Engineer: The target is disease resistance protein RGA5-like isoform X1 from Diospyros lotus, possibly one domain of it: MIRAGQDKKQRIVIKLTMKSPKDRSKAMTIATKAAVSGNVSVKFEGEEKDKLVVIGNRVDHTALMKLLRKKVDRHASLEEVKEVEDIPA

The starting antibody Fv is: VH: EVQLVESGAEVKKPGSSVKVSCMASGGTYSLYEDSWVRQAPGQGLEWMGGINESSGRTNYAQKFQGRVTITADASTSTVYMELSSLRSEDTAVYYCAREGIAINGKEGYLGLNVWGQGTTVTVSS VL: QSALTQPASLSGSPGQSITISCSGSSSNIGDDNFVSWYQQHPGKAPKLIIYDVSNRPSGVSDRLSGSKSGTTASLTISGLQAEDEADYYCSSLDDNNNDVFGGGTKLTVL

Computed backbone of the complex, before any changes:
């Protein structure tokens, strides 16, 4: 049984090299599906908008990383993982 | 480095269940997924299923669907595999294995990087 | 029968090179799929030796190399040594992102 902190979400930041607007659409679709059981916030951040930020509860990070590497950027790298507490956590 | 230590050997009767534990200690992975892989005597490796401890997602090989249950206890860093309705052909070594990725790492999620020592389960009457 | 086919056994002499094949389909070894290889010595747990077709984890000898062509992956071991005597398994993901292992190859060094 998985024991996550109550009302906690994960913030996951993945750096991607994207060659086209289609790559960005693929990345967004993949990331949106990674948190099937709850709300997920997906956006690009960074000066080059090359950092995919996924915030959600119970994110399937294995599916996320494998699909991003397979369909978008084979060298996608994990830059950040943090727990973000929801109020009132 | 992450180490996976499995519970001790088991001798079981047909029709019973077995629950094997896999305790993780140490660790360089920020995100990971655990799998169970078995190997009958003289046979090859057979993936049984896995669990993503963050999402709770479990996947099971079709052969074991309905007989295998994989669970995790984050408070003790332990993953469990329970196989029910045991038969003699379930006699095997059961391995837990981990696939993970570290911050700024690129090597994870492309294979099972860490393996437990294996748990022998013998099913006989 | 595994969806990934390997020769059951191979042998070679010290100093030789040998190549172990892993044949699959476009769904598990095609252009978009990753392939990994595991080495298992008798009585020991498997060890990941190749990931993403051709990459070696830290600590794995550069005598081991991997490649892929079409739907066949290959593991090549150059300069065979006694410690290379082991079972070798290829692995990939199926359509459901579940792991699939090949049937295994017993390598004997004579």
């Amino acid at each position: 049984m998985i024991r996550a902190g109550q009302d906690k979400k994960q913030r996951i930041v993945i750096k991607l090299t994207m060659k086209s607007p289609k790559d960005r659409s693929k990345a967004m679709t993949i990331a949106t599906k990674a948190a099937v059981s709850g709300n997920v916030s997906v956006k690009f951040e960074g000066e080059e908008k090359d950092k995919l930020v996924v915030i959600g509860n119970r994110v399937d990070h294995t599916a996320l990383m494998k699909l991003l590497r397979k369909k978008v950027d084979r060298h996608a790298s994990l830059e950040e993982v943090k727990e973000v507490e929801d109020i009132p956590a | 480095e992450v180490q996976l230590v499995e519970s001790g050997a088991e001798v079981k009767k047909p029709g019973s269940s077995v629950k094997v534990s896999c305790m993780a200690s140490g660790g360089t992975y920020s995100l990971y997924e655990d799998s169970w892989v078995r190997q009958a005597p003289g046979q090859g490796l057979e993936w049984m299923g896995g669990i993503n401890e963050s999402s709770g997602r479990t996947n099971y090989a079709q052969k074991f669907q309905g007989r295998v249950t994989i669970t995790a206890d984050a408070s003790t860093s332990t993953v469990y595999m329970e196989l029910s309705s045991l038969r003699s052909e379930d006699t095997a070594v059961y391995y837990c294995a981990r696939e993970g990725i570290a911050i700024n790492g690129k090597e994870g999620y492309l294979g099972l990087n860490v393996w437990g020592q294996g748990t022998t389960v013998t099913v006989s009457s | 029968q595994s969806a990934l086919t390997q020769p059951a056994s191979l042998s070679g002499s010290p100093g030789q090179s040998i190549t172990i094949s892993c044949s699959g389909s476009s769904s598990n070894i095609g252009d978009d799929n990753f392939v990994s290889w595991y080495q298992q010595h008798p009585g020991k747990a498997p060890k990941l030796i190749i990931y993403d077709v051709s990459n070696r984890p830290s600590g794995v000898s550069d005598r081991l190399s991997g490649s892929k062509s079409g739907t066949t992956a290959s593991l090549t071991i150059s300069g065979l040594q006694a410690e290379d005597e082991a079972d070798y398994y290829c692995s990939s993901l199926d359509d459901n992102n579940n792991d699939v292992f090949g049937g295994g190859t017993k390598l004997t060094v004579l």

Analyst: Every structure and outcome here is a model's prediction, not a measurement.

Engineer: Numbering each chain sequentially, what does heavy E33D/S54L do?

Analyst: Predicted affinity is essentially unchanged. Heavy D33 in CDR-H1 keeps the hydrogen bond to target T62 and adds a salt bridge to K66, but sits near the like-charged D60. In CDR-H2, leucine gives up serine's hydrogen bonds to target Q10 and the V59 backbone. Gains and losses may cancel, and the parent sequence stays.

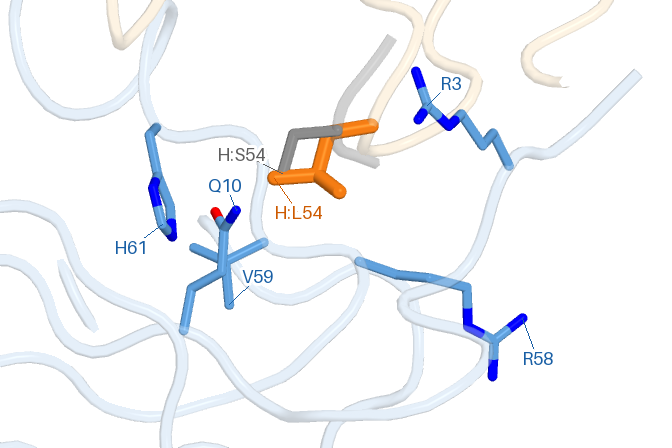
Heavy S54L near target Q10, R58 and V59, with the old side chain gray, the new one orange and target residues blue. Dashes in these pictures mark polar contacts in a single prediction; the text goes by what most predictions agree on, which may be fewer bonds.

Engineer: And light V53A/L93H?

Analyst: It is predicted to be tolerated, without benefit, and is not kept. Light position 53 makes no steady contact either way, and in CDR-L3, histidine rests against target K66 as leucine does.

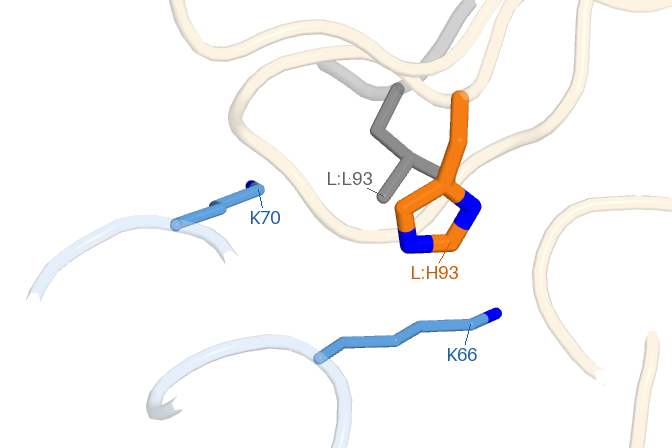
Light L93H beside target K66 and K70.

Engineer: What about light D95S/N97L?

Analyst: Predicted affinity increases, and this becomes the parent sequence. Neither original CDR-L3 residue holds the target steadily. Light S95 still doesn't, but L97 reaches A63 and L67 on a target helix. Covering that nonpolar patch plausibly helps, though the replacements are not separated.

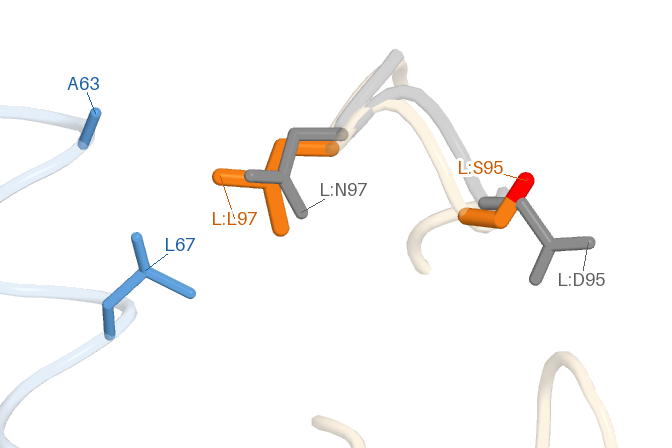
Light N97L and D95S, with target A63 and L67.

Engineer: How does heavy S54L with light D32S fare?

Analyst: It is computed to be favorable, and both replacements are carried forward. Heavy L54 trades serine's hydrogen bonds for contact with target R3 and R58, plus a backbone hydrogen bond to R58. In CDR-L1, light position 32 exchanges a backbone hydrogen bond to target R74 for contact with K70, which light S27 and D31 also engage. S54L brings no gain alongside heavy E33D, so D32S or the context may matter.

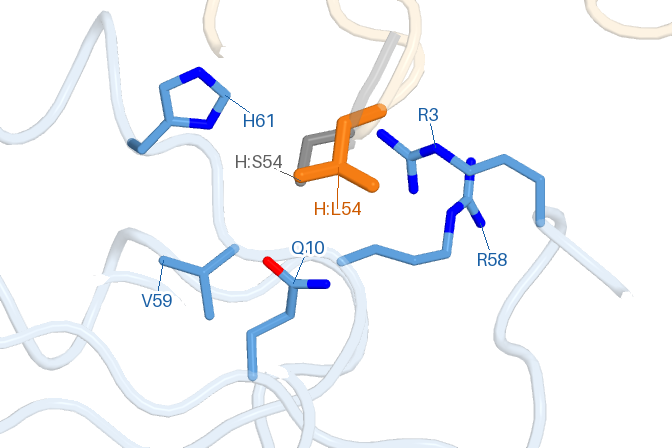
Heavy S54L among target R3, Q10 and R58.

Engineer: Next, heavy R57T with light N33G?

Analyst: Predicted affinity decreases, so the parent sequence stands. Heavy T57 cannot make arginine's salt bridge to target D60 and lies by K22 in a shifted pose. Heavy N52 and S55 also lose their hydrogen bonds to D60, while light G33 loses contact with R74. Disrupting the cluster around D60 is a likely cost.

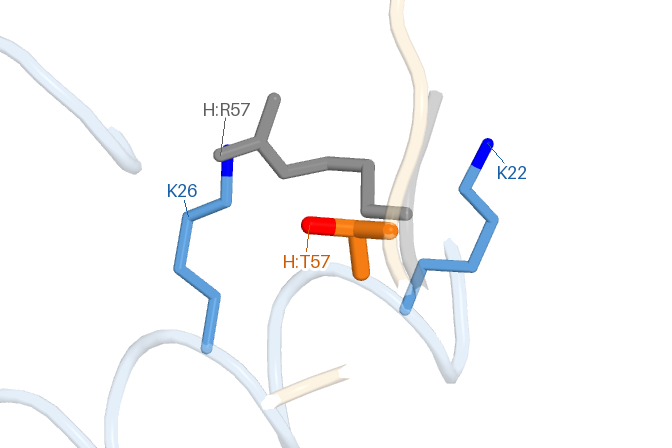
Heavy R57T near target K22 and K26, with the old binder laid onto the new pose.

Engineer: What happens with heavy L54N/L110D?

Analyst: The pair is predicted to be tolerated but is not adopted. Heavy N54 recovers the hydrogen bonds to target Q10 and the V59 backbone. In CDR-H3, L110 only grazes target R69, whereas aspartate forms a salt bridge with it. Exposed polar contacts compete with water, which may explain the lack of gain.

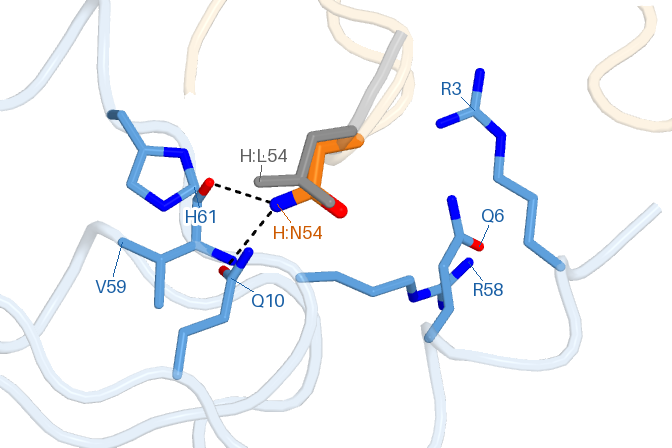
Heavy L54N with target Q10, R58 and V59.

Engineer: And heavy S55N with light D52I?

Analyst: This is predicted to be severely damaging and is dropped. The variant has no reliable placement on the target. In the parent sequence, heavy S55 hydrogen-bonds to target D60, and light D52 in CDR-L2 pairs with R69. Isoleucine cannot balance that charge, and asparagine may crowd the serine's site; either could be responsible.

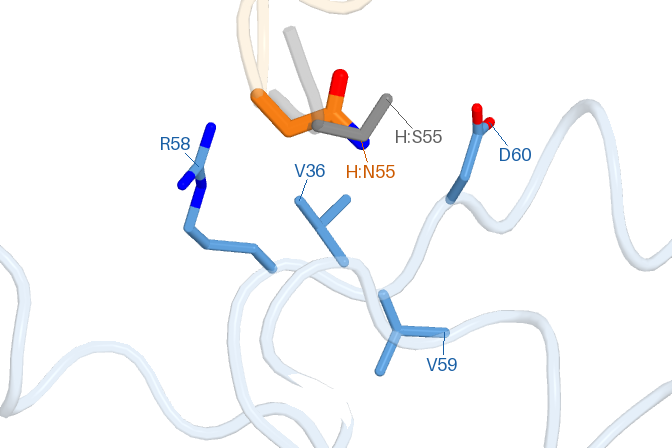
Heavy S55N with target R58, V59 and D60.

Engineer: How about heavy L54E with light N28V?

Analyst: It is computed to be unfavorable, and the parent sequence remains. Heavy E54 touches target R58 and H61 without forming a salt bridge, and loses leucine's contact with R3. Light V28 loses a glancing contact with target K70, as do light D31 and L93 their bonds to that lysine. The cost could lie on either chain.

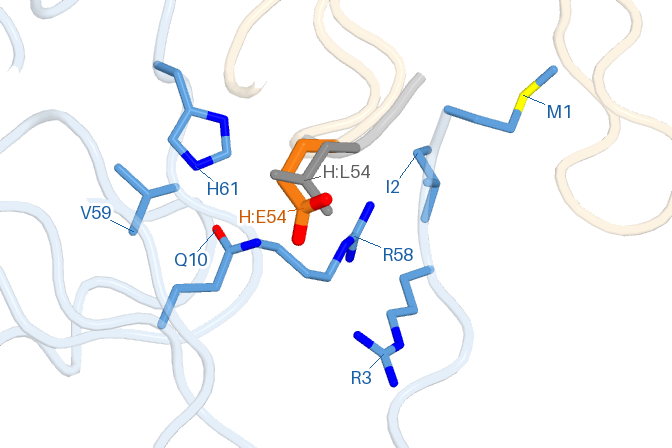
Heavy L54E near target R3, R58 and H61.

Engineer: What does heavy Y29R with light S32Y give?

Analyst: A decrease in predicted affinity, so neither is kept. Heavy position 29 has no steady contact before or after. Light Y32 meets target K70 as serine does, but light S27 and D31 lose contacts there, and heavy E33 loses its salt bridge to K66. The replaced residues' own contacts don't explain the decline.

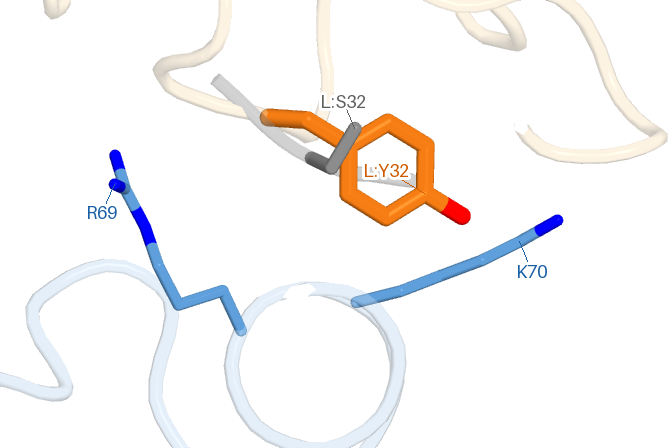
Light S32Y beside target R69 and K70.

Engineer: And heavy L110F with light S32Y?

Analyst: Predicted affinity holds about level, leaving the parent sequence in place. Heavy F110 reaches the nonpolar target residues M65 and L78, and light Y32 again meets K70. The pose shifts, and heavy E33 and E99 swap salt bridges to K66 for hydrogen bonds to T62. Light Y32 is thus not always accompanied by a loss.

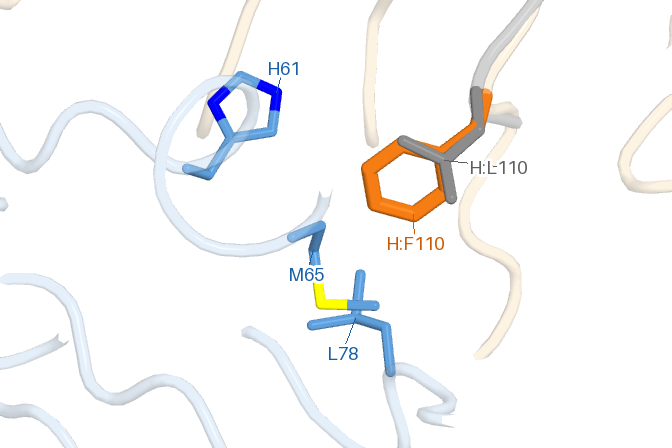
Heavy L110F with target M65 and L78, with the old binder laid onto the new pose.

Engineer: What about heavy N104R with light L93R?

Analyst: Predicted affinity decreases sharply, and the variant is discarded. Heavy N104 in CDR-H3 pairs backbone to backbone with target L78; arginine makes no steady contact. In a shifted pose, light R93 lies against target T62 and bonds through its backbone to K66 instead of K70. Added positive charge may suit this lysine- and arginine-rich helix poorly.

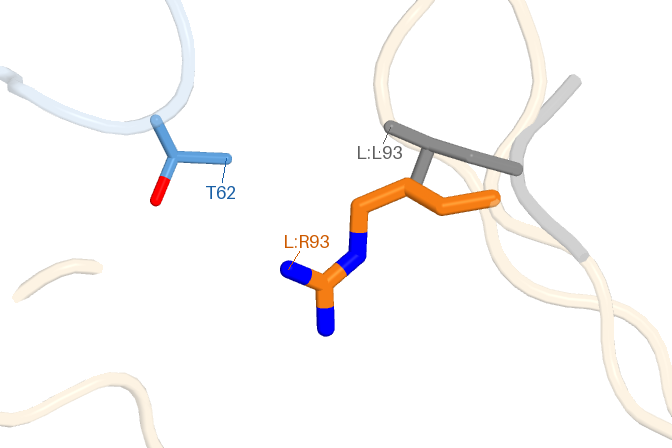
Light L93R near target T62, with the old binder laid onto the new pose.

Engineer: How does heavy E33T/E107P do?

Analyst: It is computed to be strongly unfavorable and is not retained. Heavy T33 hydrogen-bonds to target T62 but lacks the salt bridge to K66, and heavy S55 loses its bond to D60. Heavy position 107 has no steady contact either way, though proline could distort CDR-H3. Both lost charge and loop shape are possible causes.

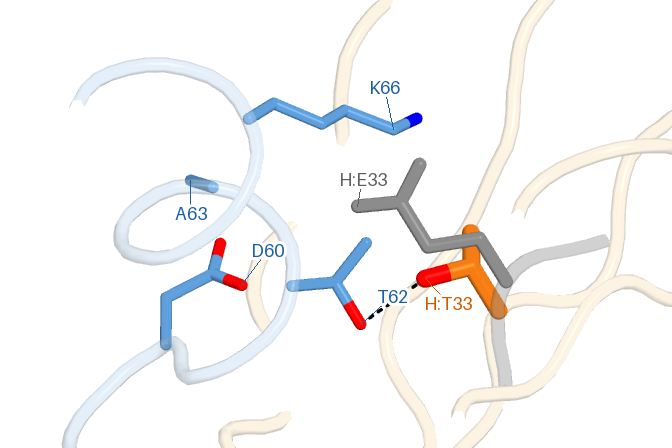
Heavy E33T among target D60, T62 and K66.

Engineer: And heavy G105L/L110F?

Analyst: This pair is predicted to be tolerated, and the parent sequence is unchanged. Heavy G105 has a backbone hydrogen bond to target L78, whereas leucine just brushes E80 and V81. Heavy F110 again covers M65 and L78, and heavy N104 pairs with the V81 backbone as the pose shifts. The loop seems to find a comparable fit along the strand.

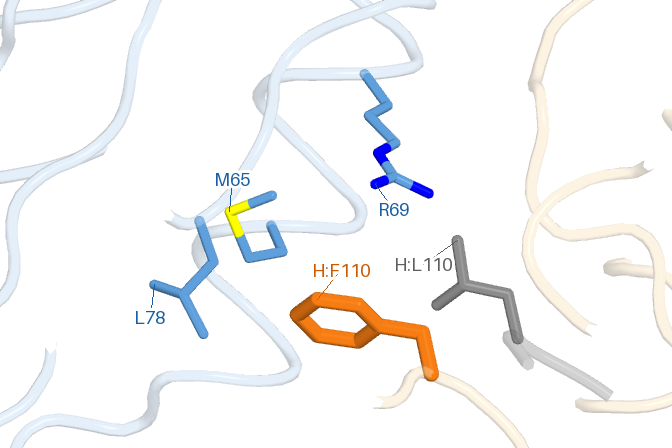
Heavy L110F with target M65, R69 and L78.

Engineer: What follows from heavy E33S with light D52W?

Analyst: A large decrease in predicted affinity, so it is set aside. No dependable pose emerges. The replacements remove the acids that pair with target K66 and R69, respectively. Each position also loses its charge in another strongly unfavorable variant, suggesting that these acids matter, though neither is changed alone.

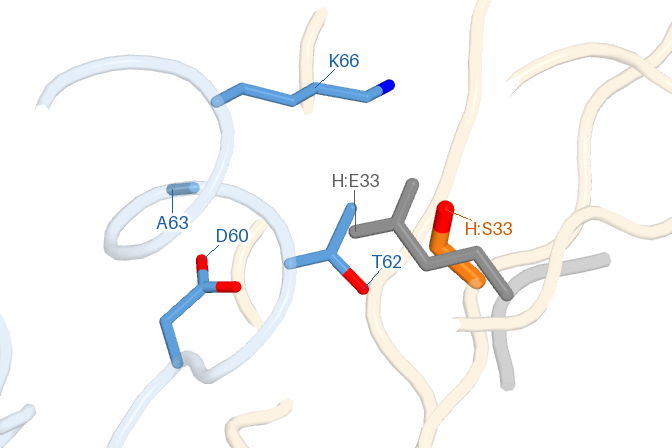
Heavy E33S with target D60, T62 and K66.

Engineer: How about heavy L54S with light L97N?

Analyst: Restoring these starting residues is predicted to be damaging, so both leucines stay. Heavy S54 keeps target R58 but loses R3. Light L97 spans target A63, K66, L67 and K70 in the parent sequence, while asparagine contacts only K66 in a shifted pose. This fits a benefit from nonpolar coverage, without isolating either leucine.

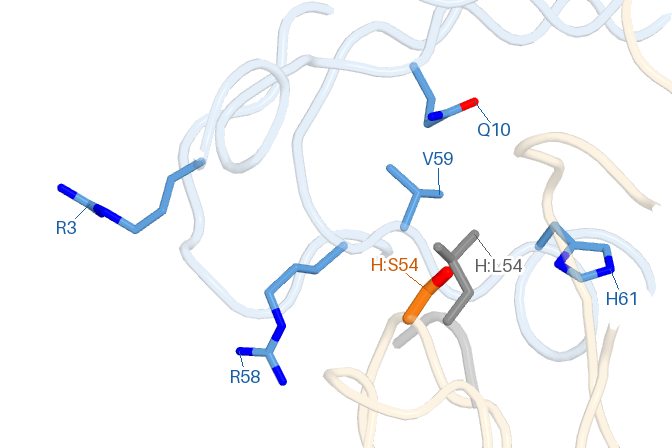
Heavy L54S near target R3, Q10 and R58.

Engineer: And heavy E33D/Y109V?

Analyst: It is predicted to be advantageous and becomes the parent sequence. The shorter heavy D33 gains a hydrogen bond to target T62, loses the K66 salt bridge and remains near D60, so that bridge appears dispensable. Heavy position 109 has no steady contact as either residue, but heavy I101 now meets target H61. A smaller side chain may let CDR-H3 settle, although the contacts don't establish this.

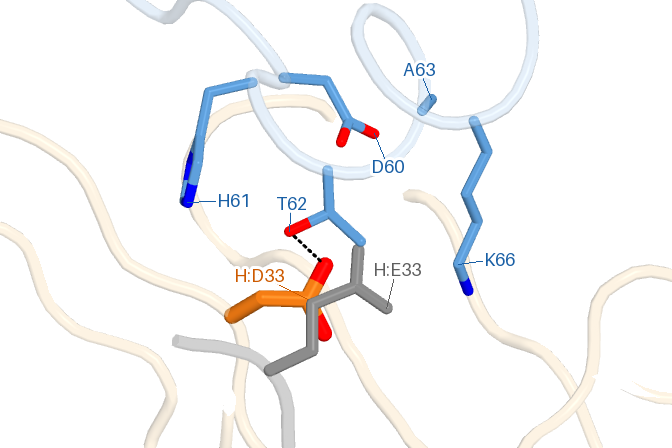
Heavy E33D among target D60, T62 and K66.

Engineer: Which design comes out best overall?

Analyst: That one, combining heavy E33D/S54L/Y109V with light D32S/D95S/N97L. Its predicted affinity is far above the start's, with moderate confidence in the modelled interface: VH: EVQLVESGAEVKKPGSSVKVSCMASGGTYSLYDDSWVRQAPGQGLEWMGGINELSGRTNYAQKFQGRVTITADASTSTVYMELSSLRSEDTAVYYCAREGIAINGKEGVLGLNVWGQGTTVTVSS VL: QSALTQPASLSGSPGQSITISCSGSSSNIGDSNFVSWYQQHPGKAPKLIIYDVSNRPSGVSDRLSGSKSGTTASLTISGLQAEDEADYYCSSLDSNLNDVFGGGTKLTVL

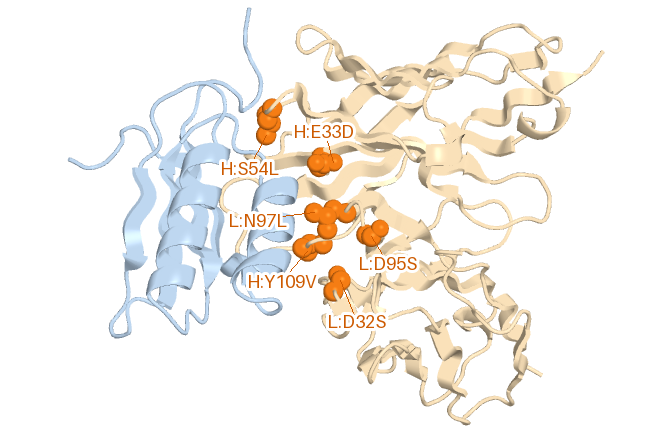
The final complex, with the target pale blue, the binder pale orange and side chains that differ from the start as orange spheres.

Engineer: What does this target want from a binder?

Analyst: The predictions favor polar partners around target D60 and T62: heavy N52, S55 and R57 for the former, and the acidic heavy D33 and E99 for the latter. They also favor an acid at light 52 facing target R69.

Nonpolar side chains carry much of the rest. Heavy L31 and I101 cover the patch around target H61 and V81, heavy L110 meets M65, and light F34, L93 and L97 lie along the helix around K66. CDR-H3 also hydrogen-bonds to the target backbone at V81 and E83. Heavy 54 accommodates leucine or asparagine beside target R58, heavy 110 accepts varied chemistry, and light 93 accepts histidine.

Since replacements come in pairs, the cautions are inferences. The predictions argue against removing the acids at heavy 33 and light 52, disturbing the partners of target D60, returning both heavy L54 and light L97 to small polar residues, or introducing arginines at heavy 104 and light 93 or proline at heavy 107.